The starting design was a 78-residue minibinder that lay against a gene expression modulator from Enterobacterales, using its first and third helices. All structures and outcomes described here were computed, not measured.

Target sequence: MQYARTMTKKDWLYILRQLRHKESLEKIIDKKNYELSDAELAVFWGAADHRLAELITGTLYDHVPVEIWRHVR

Starting binder sequence: QDDDEDAVNEELLAELIKILRKVVKKAKKGGVSKKKLKKRFESLIDRFEQKIEDPEGAYPSRHMAKRQMRRFVKKLKQ

Co-folded model of the target and the binder:
Amino acid sequence: MQYARTMTKKDWLYILRQLRHKESLEKIIDKKNYELSDAELAVFWGAADHRLAELITGTLYDHVPVEIWRHVR
Amino acid sequence: QDDDEDAVNEELLAELIKILRKVVKKAKKGGVSKKKLKKRFESLIDRFEQKIEDPEGAYPSRHMAKRQMRRFVKKLKQ
């Protein structure tokens, strides 16, 4: 458990923050939807949605405020 | 704090993904309409929401699941 490296949401977000356009993010999401196990994808989806909110609002967040999610479609 | 609750919700979300992936595989073979598939996914997501223990943040998890479900449906025939 401790030794096996599991990507956290923060690990994924760090990588996804290299993407500066929604379209680039969407392409990576499509790839990961096929590549990742169920458990890995659940973590990835969290990071992907966080980054999507950042790209749509033009703002970096440590934690996306609840009210922001209504603007993320 | 939020990370701990995210870990619990992530486990529940993984179970949802497992079911969604099975449903998509079956729909590809059976030619199920996108509209019918979408309704089935929405029902599954609603059940997932009832199990989430996230008193302040259930909204992000539901919208996240719906967005990704739409992507699965969009890619089914395209």

On binder helix 1, Leu13 and Ile17 rested against target Ala42 and Trp45, while Arg21 paired with target Asp38. From helix 3, Met64, Gln68 and Phe72 also gathered around target Trp45, and Tyr59 and Pro60 met target Trp69. Further salt bridges joined binder Arg67 to target Asp49, and binder Arg71 and Lys75 to target Asp30. Each mutant was built on and compared with the best design so far, called the reference.

Introducing Lys18Ala into the binder left its predicted affinity about the same. The helix 1 lysine had leaned on target Asp38, which alanine hardly reached. That contact apparently contributed little despite the opposite charges, and the starting design remained the reference.

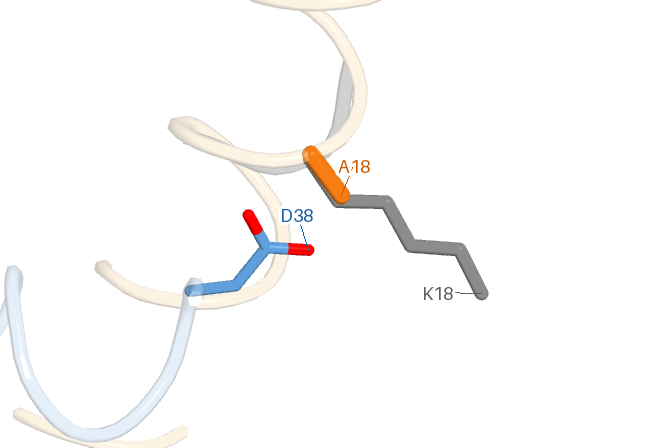
Lys18Ala beside target Asp38, with the old side chain in gray, the new one in orange and the target in blue. Only one of the repeated predictions is pictured each time, with dashes for its possible hydrogen bonds; the text follows the consensus of the predictions, so the two can differ.

Judged against the reference, Ile17Phe greatly diminished predicted binding. Isoleucine had nestled among target Asp38, Leu41, Ala42 and Trp45, whereas the mutant could not be placed reliably. A rigid aromatic ring was probably too large for that space.

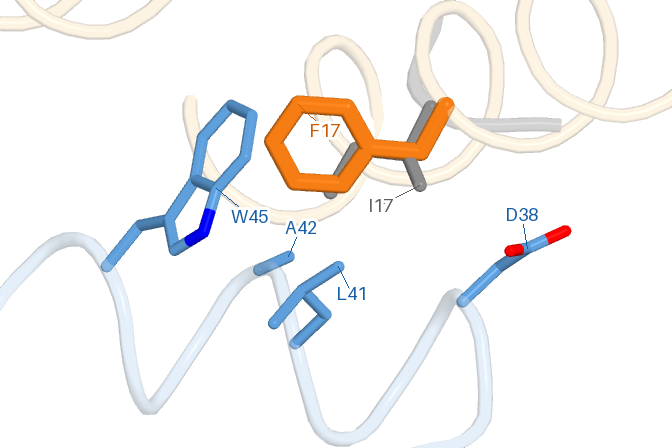
Ile17Phe with target Asp38, Leu41, Ala42 and Trp45.

For the mutant combining Lys18Tyr and Met64Tyr, computed affinity declined. Tyr18 only grazed target Asp38. Tyr64 kept methionine's contacts with target Trp45 and Asp49 and added Gly46, but binder Tyr59 came away from target Trp69, and binder Arg71 lost its hydrogen bond to the target Glu26 backbone. Extra bulk may have shifted helix 3, although neither substitution was tested alone.

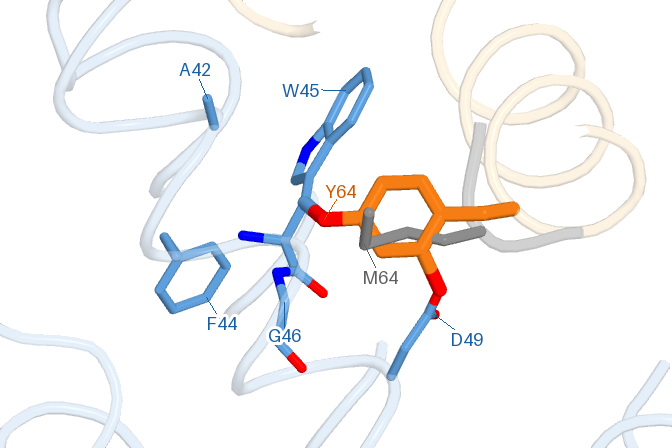
Met64Tyr with target Ala42, Phe44, Trp45, Gly46 and Asp49.

Carrying Ile17Tyr, the binder was predicted to engage the target far less readily. Isoleucine's fit between target Leu41, Ala42 and Trp45 again gave way to an uncertain pose. Since phenylalanine had behaved similarly, the shared ring was a likelier cause than tyrosine's hydroxyl.

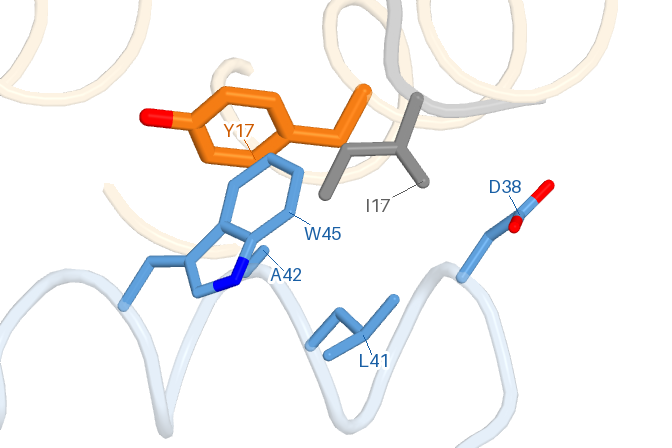
Ile17Tyr with target Asp38, Leu41, Ala42 and Trp45.

The Glu56Arg substitution was roughly neutral for modelled binding. On helix 3, glutamate had just brushed target Val66, and arginine found no lasting partner. Binder Arg71 gained a salt bridge to target Glu26 without evident benefit. Position 56 seemed peripheral enough to tolerate a charge reversal, and the substitution was not kept.

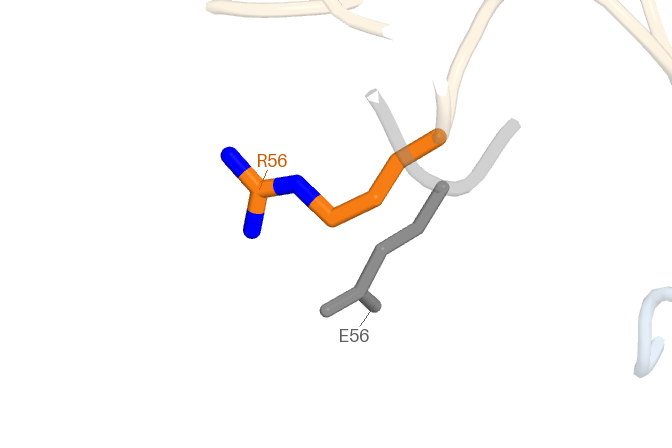
Glu56Arg, with no target residue near enough to be drawn.

Modelling suggested that Ile17Ala hindered recognition of the target. Alanine still touched target Asp38 and Trp45 but fell short of Leu41 and Ala42. Helix 3 also exchanged contacts: binder His63 and Gln68 gained hydrogen bonds, while Arg71 let go of target Glu26. Taken with the aromatic mutants, this pointed to a space that alanine underfilled and rings overfilled.

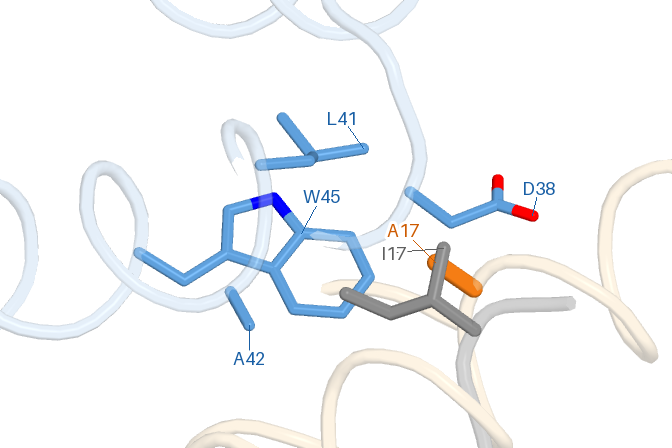
Ile17Ala with target Asp38, Leu41, Ala42 and Trp45.

Introducing Asp2Asn and His63Glu together raised predicted affinity. Neither binder position, on helices 1 and 3 respectively, held a persistent target contact before or after, although binder Glu56 now settled against target Val66. The contacts did not clearly explain the gain, and neither substitution could be credited alone. Both were carried forward in the new reference.

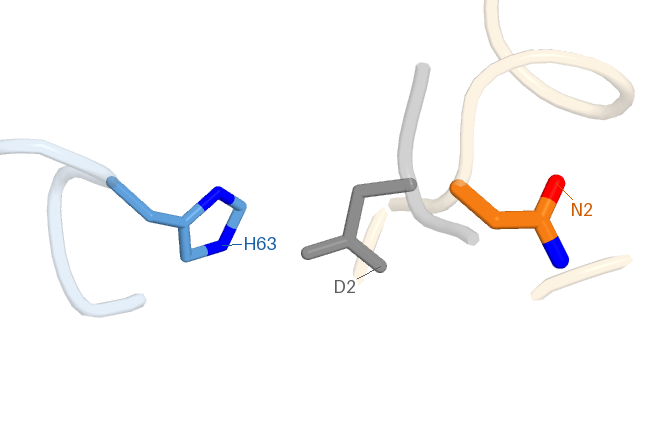
Binder Asp2Asn with the target's own His63.

Against this reference, Met64Ser conferred much weaker predicted binding. Methionine had lain across target Trp45 and Asp49. Serine formed a hydrogen bond to the aspartate but gave up the tryptophan, and binder Glu56 parted from target Val66. A new polar bond apparently could not replace a long, flexible, hydrophobic side chain lying against an indole ring.

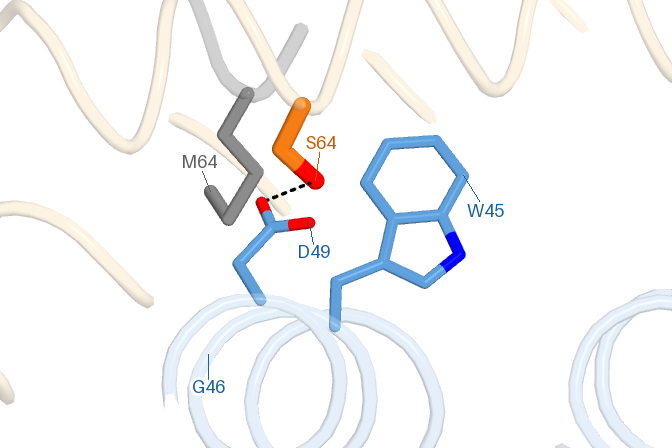
Met64Ser with target Trp45, Gly46 and Asp49.

For the mutant pairing Ile17Ala with Lys18Ala, computed affinity fell sharply. Position 17 again lost target Leu41 and Ala42, and position 18 scarcely met Asp38. Binder Arg71 lost its hold on both target Glu26 and Asp30, and new contacts from binder Leu16 and Gln68 to target Trp45 did not compensate. Trimming adjacent side chains may have compounded the damage, but the single substitutions had been judged against a different reference.

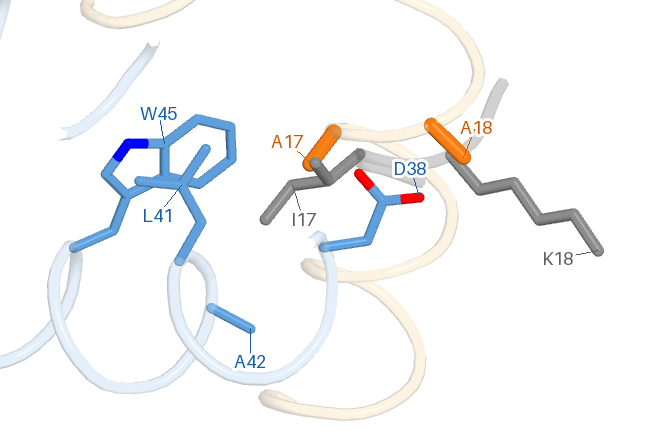
Ile17Ala and Lys18Ala with target Asp38, Leu41, Ala42 and Trp45.

With Arg21Met and Arg71Trp, the binder was expected to bind far less readily. Arg21 had bridged to target Asp38 and hydrogen-bonded to the backbone of Asn33 and Leu36. Arg71 had done likewise with target Asp30 and the Glu26 backbone. The mutant had no dependable pose, plausibly because neither replacement offered arginine's positive charge and array of hydrogen-bond donors. The share owed to each substitution remained unknown.

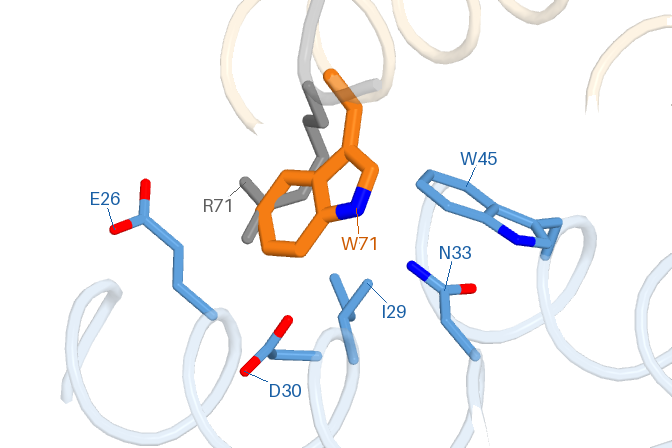
Arg71Trp with target Glu26, Ile29, Asp30, Asn33 and Trp45.

Combining Ala14Val with Met64Ser severely hurt modelled binding. On helix 1, valine pressed against target Asp38 and Ala39, which alanine had only skimmed, while Ser64 again engaged target Asp49 without reaching Trp45. Binder Lys18, Glu56 and Gln68 lost their respective interactions with target Asp38, Val66 and Asn33. Met64Ser alone had already produced a large drop, so this mutant revealed little about the valine.

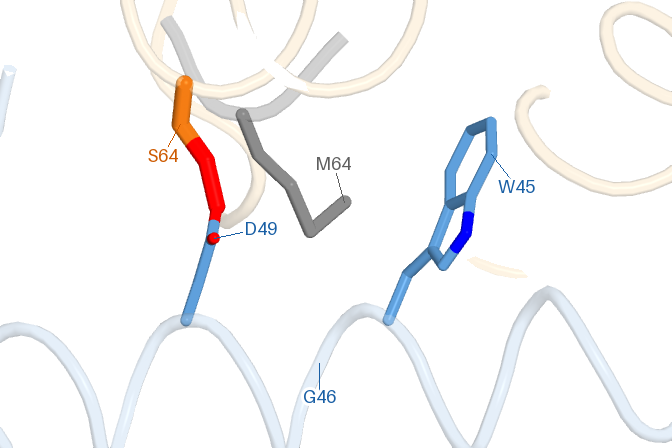
Met64Ser beside target Trp45, Gly46 and Asp49.

The calculations suggested that Ala14Val by itself impaired recognition. Valine made firmer contact with target Asp38 than alanine had, while binder Lys18 lost its contact there. Since removing that lysine had earlier mattered little, a likelier explanation was that the branched valine crowded a spot where helix 1 passed close to the target.

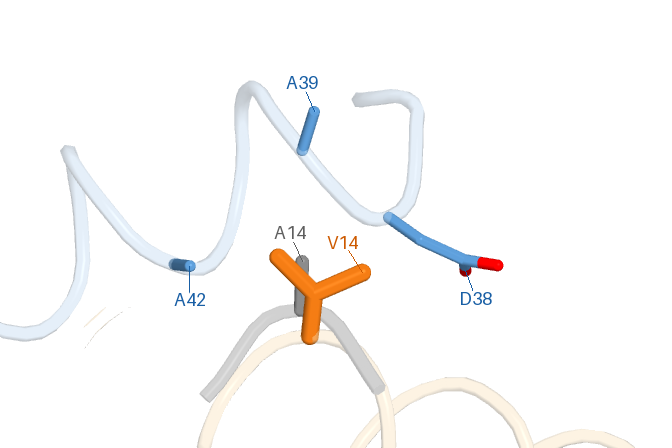
Ala14Val with target Asp38, Ala39 and Ala42.

Introducing Arg67Asp greatly lowered predicted affinity. This helix 3 arginine had formed a salt bridge with target Asp49, lain along target Trp69, Val72 and Arg73, and hydrogen-bonded to the Val72 backbone. With aspartate, no reliable arrangement emerged. The short acidic side chain probably both forfeited that packing and repelled target Asp49.

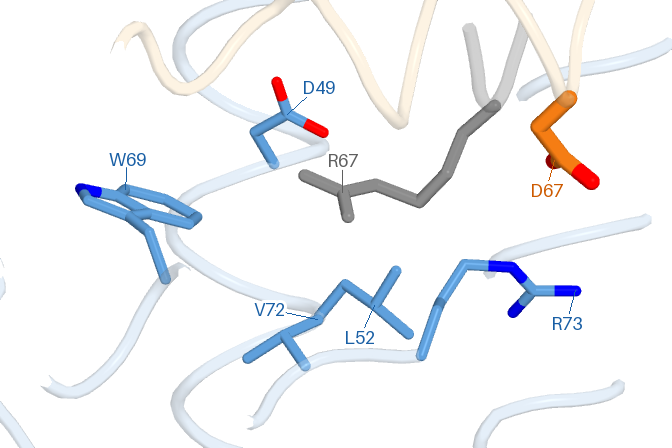
Arg67Asp with target Asp49, Leu52, Trp69, Val72 and Arg73.

Relative to the reference, Gln1Thr with Gln68Ile gave much poorer computed binding. The binder's first residue made no stable target contact in either form. Ile68 still met target Trp45 but lacked glutamine's hydrogen bond to target Asn33. Binder Leu13 and Ile17 both lost contact with that tryptophan, although Arg71 gained it. These changes made position 68 the likelier cause, but no mutant isolated it.

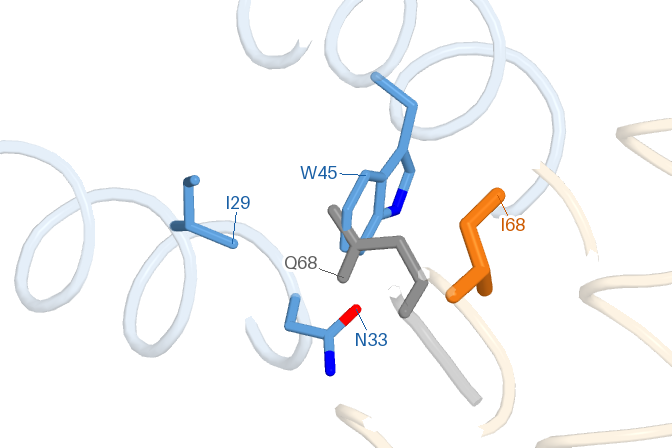
Gln68Ile with target Ile29, Asn33 and Trp45.

For the Tyr59Asp mutant, predicted affinity decreased. The tyrosine on helix 3 had rested on target Trp69 and Arg70, and aspartate held neither. Neighbouring binder Pro60 also left Trp69, and binder Arg67 lost its hydrogen bond to the target Val72 backbone. The ring therefore seemed to support this whole portion of the interface.

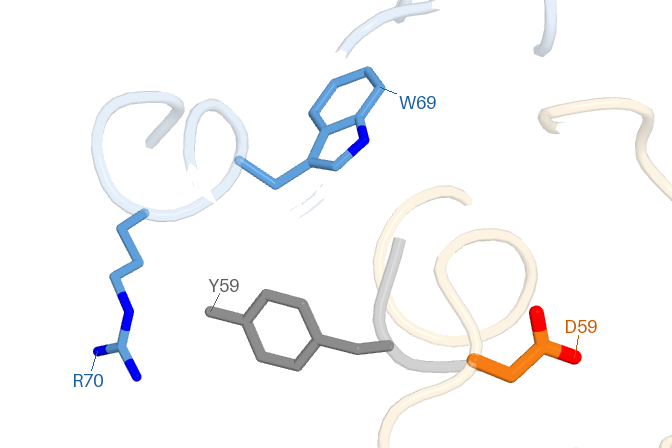
Tyr59Asp with target Trp69 and Arg70.

Bearing Tyr59Phe, the binder was predicted to bind more readily. Phenylalanine preserved the packing against target Trp69 and Arg70. The binder's own Arg70 gained a hydrogen bond to the target Arg73 backbone, while binder Glu56 left target Val66. Alongside the aspartate result, this suggested that the ring was the useful part, and that the hydroxyl may have carried a cost in shedding water. This mutant became the reference.

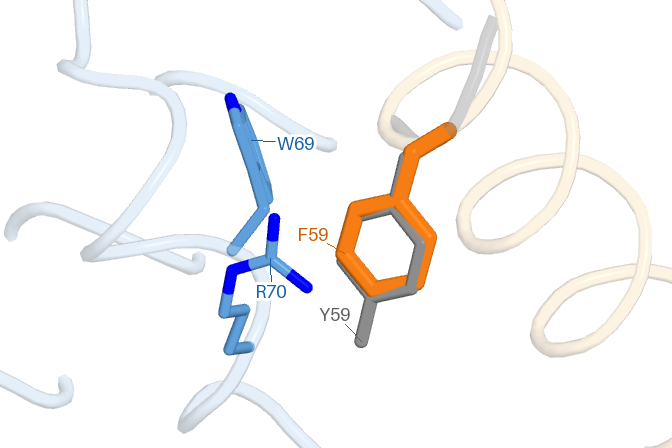
Tyr59Phe with target Trp69 and Arg70.

The best design overall thus carried Asp2Asn, His63Glu and Tyr59Phe. Its predicted binding was far better than that of the starting design, and its interface was modelled with confidence.

Final binder sequence: QNDDEDAVNEELLAELIKILRKVVKKAKKGGVSKKKLKKRFESLIDRFEQKIEDPEGAFPSREMAKRQMRRFVKKLKQ

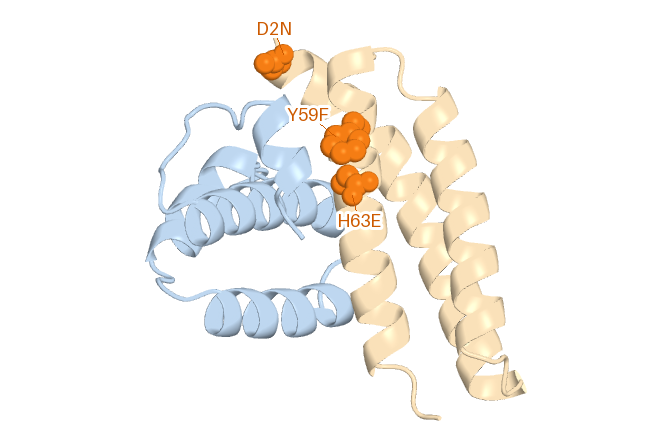
The final complex, with the target in pale blue, the binder in pale orange and the side chains that differ from the start as orange spheres.

For this target, the predictions favored a binder that surrounded target Trp45 with closely fitting side chains. This meant a medium-sized aliphatic residue at binder position 17 and a flexible hydrophobic one at 64, as isoleucine and methionine provided, supported by Leu13, Phe72 and probably the hydrogen-bonding Gln68. They also favored a small residue at 14 and an aromatic ring at 59, preferably phenylalanine, against target Trp69 and Arg70.

Around that core, the predictions favored positive charges facing the target's acidic residues: binder Arg67 opposite Asp49 and, on the evidence of a joint substitution, Arg21 and Arg71 opposite Asp38 and Asp30. Binder Asn2 and Glu63 were favored as a pair, for unclear reasons, while Lys18Ala and Glu56Arg were each tolerated alone. The predictions argued against rings or alanine at 17, valine at 14, serine at 64, aspartate at 59 or 67, and exchanging the interface's polar anchors for hydrophobic side chains.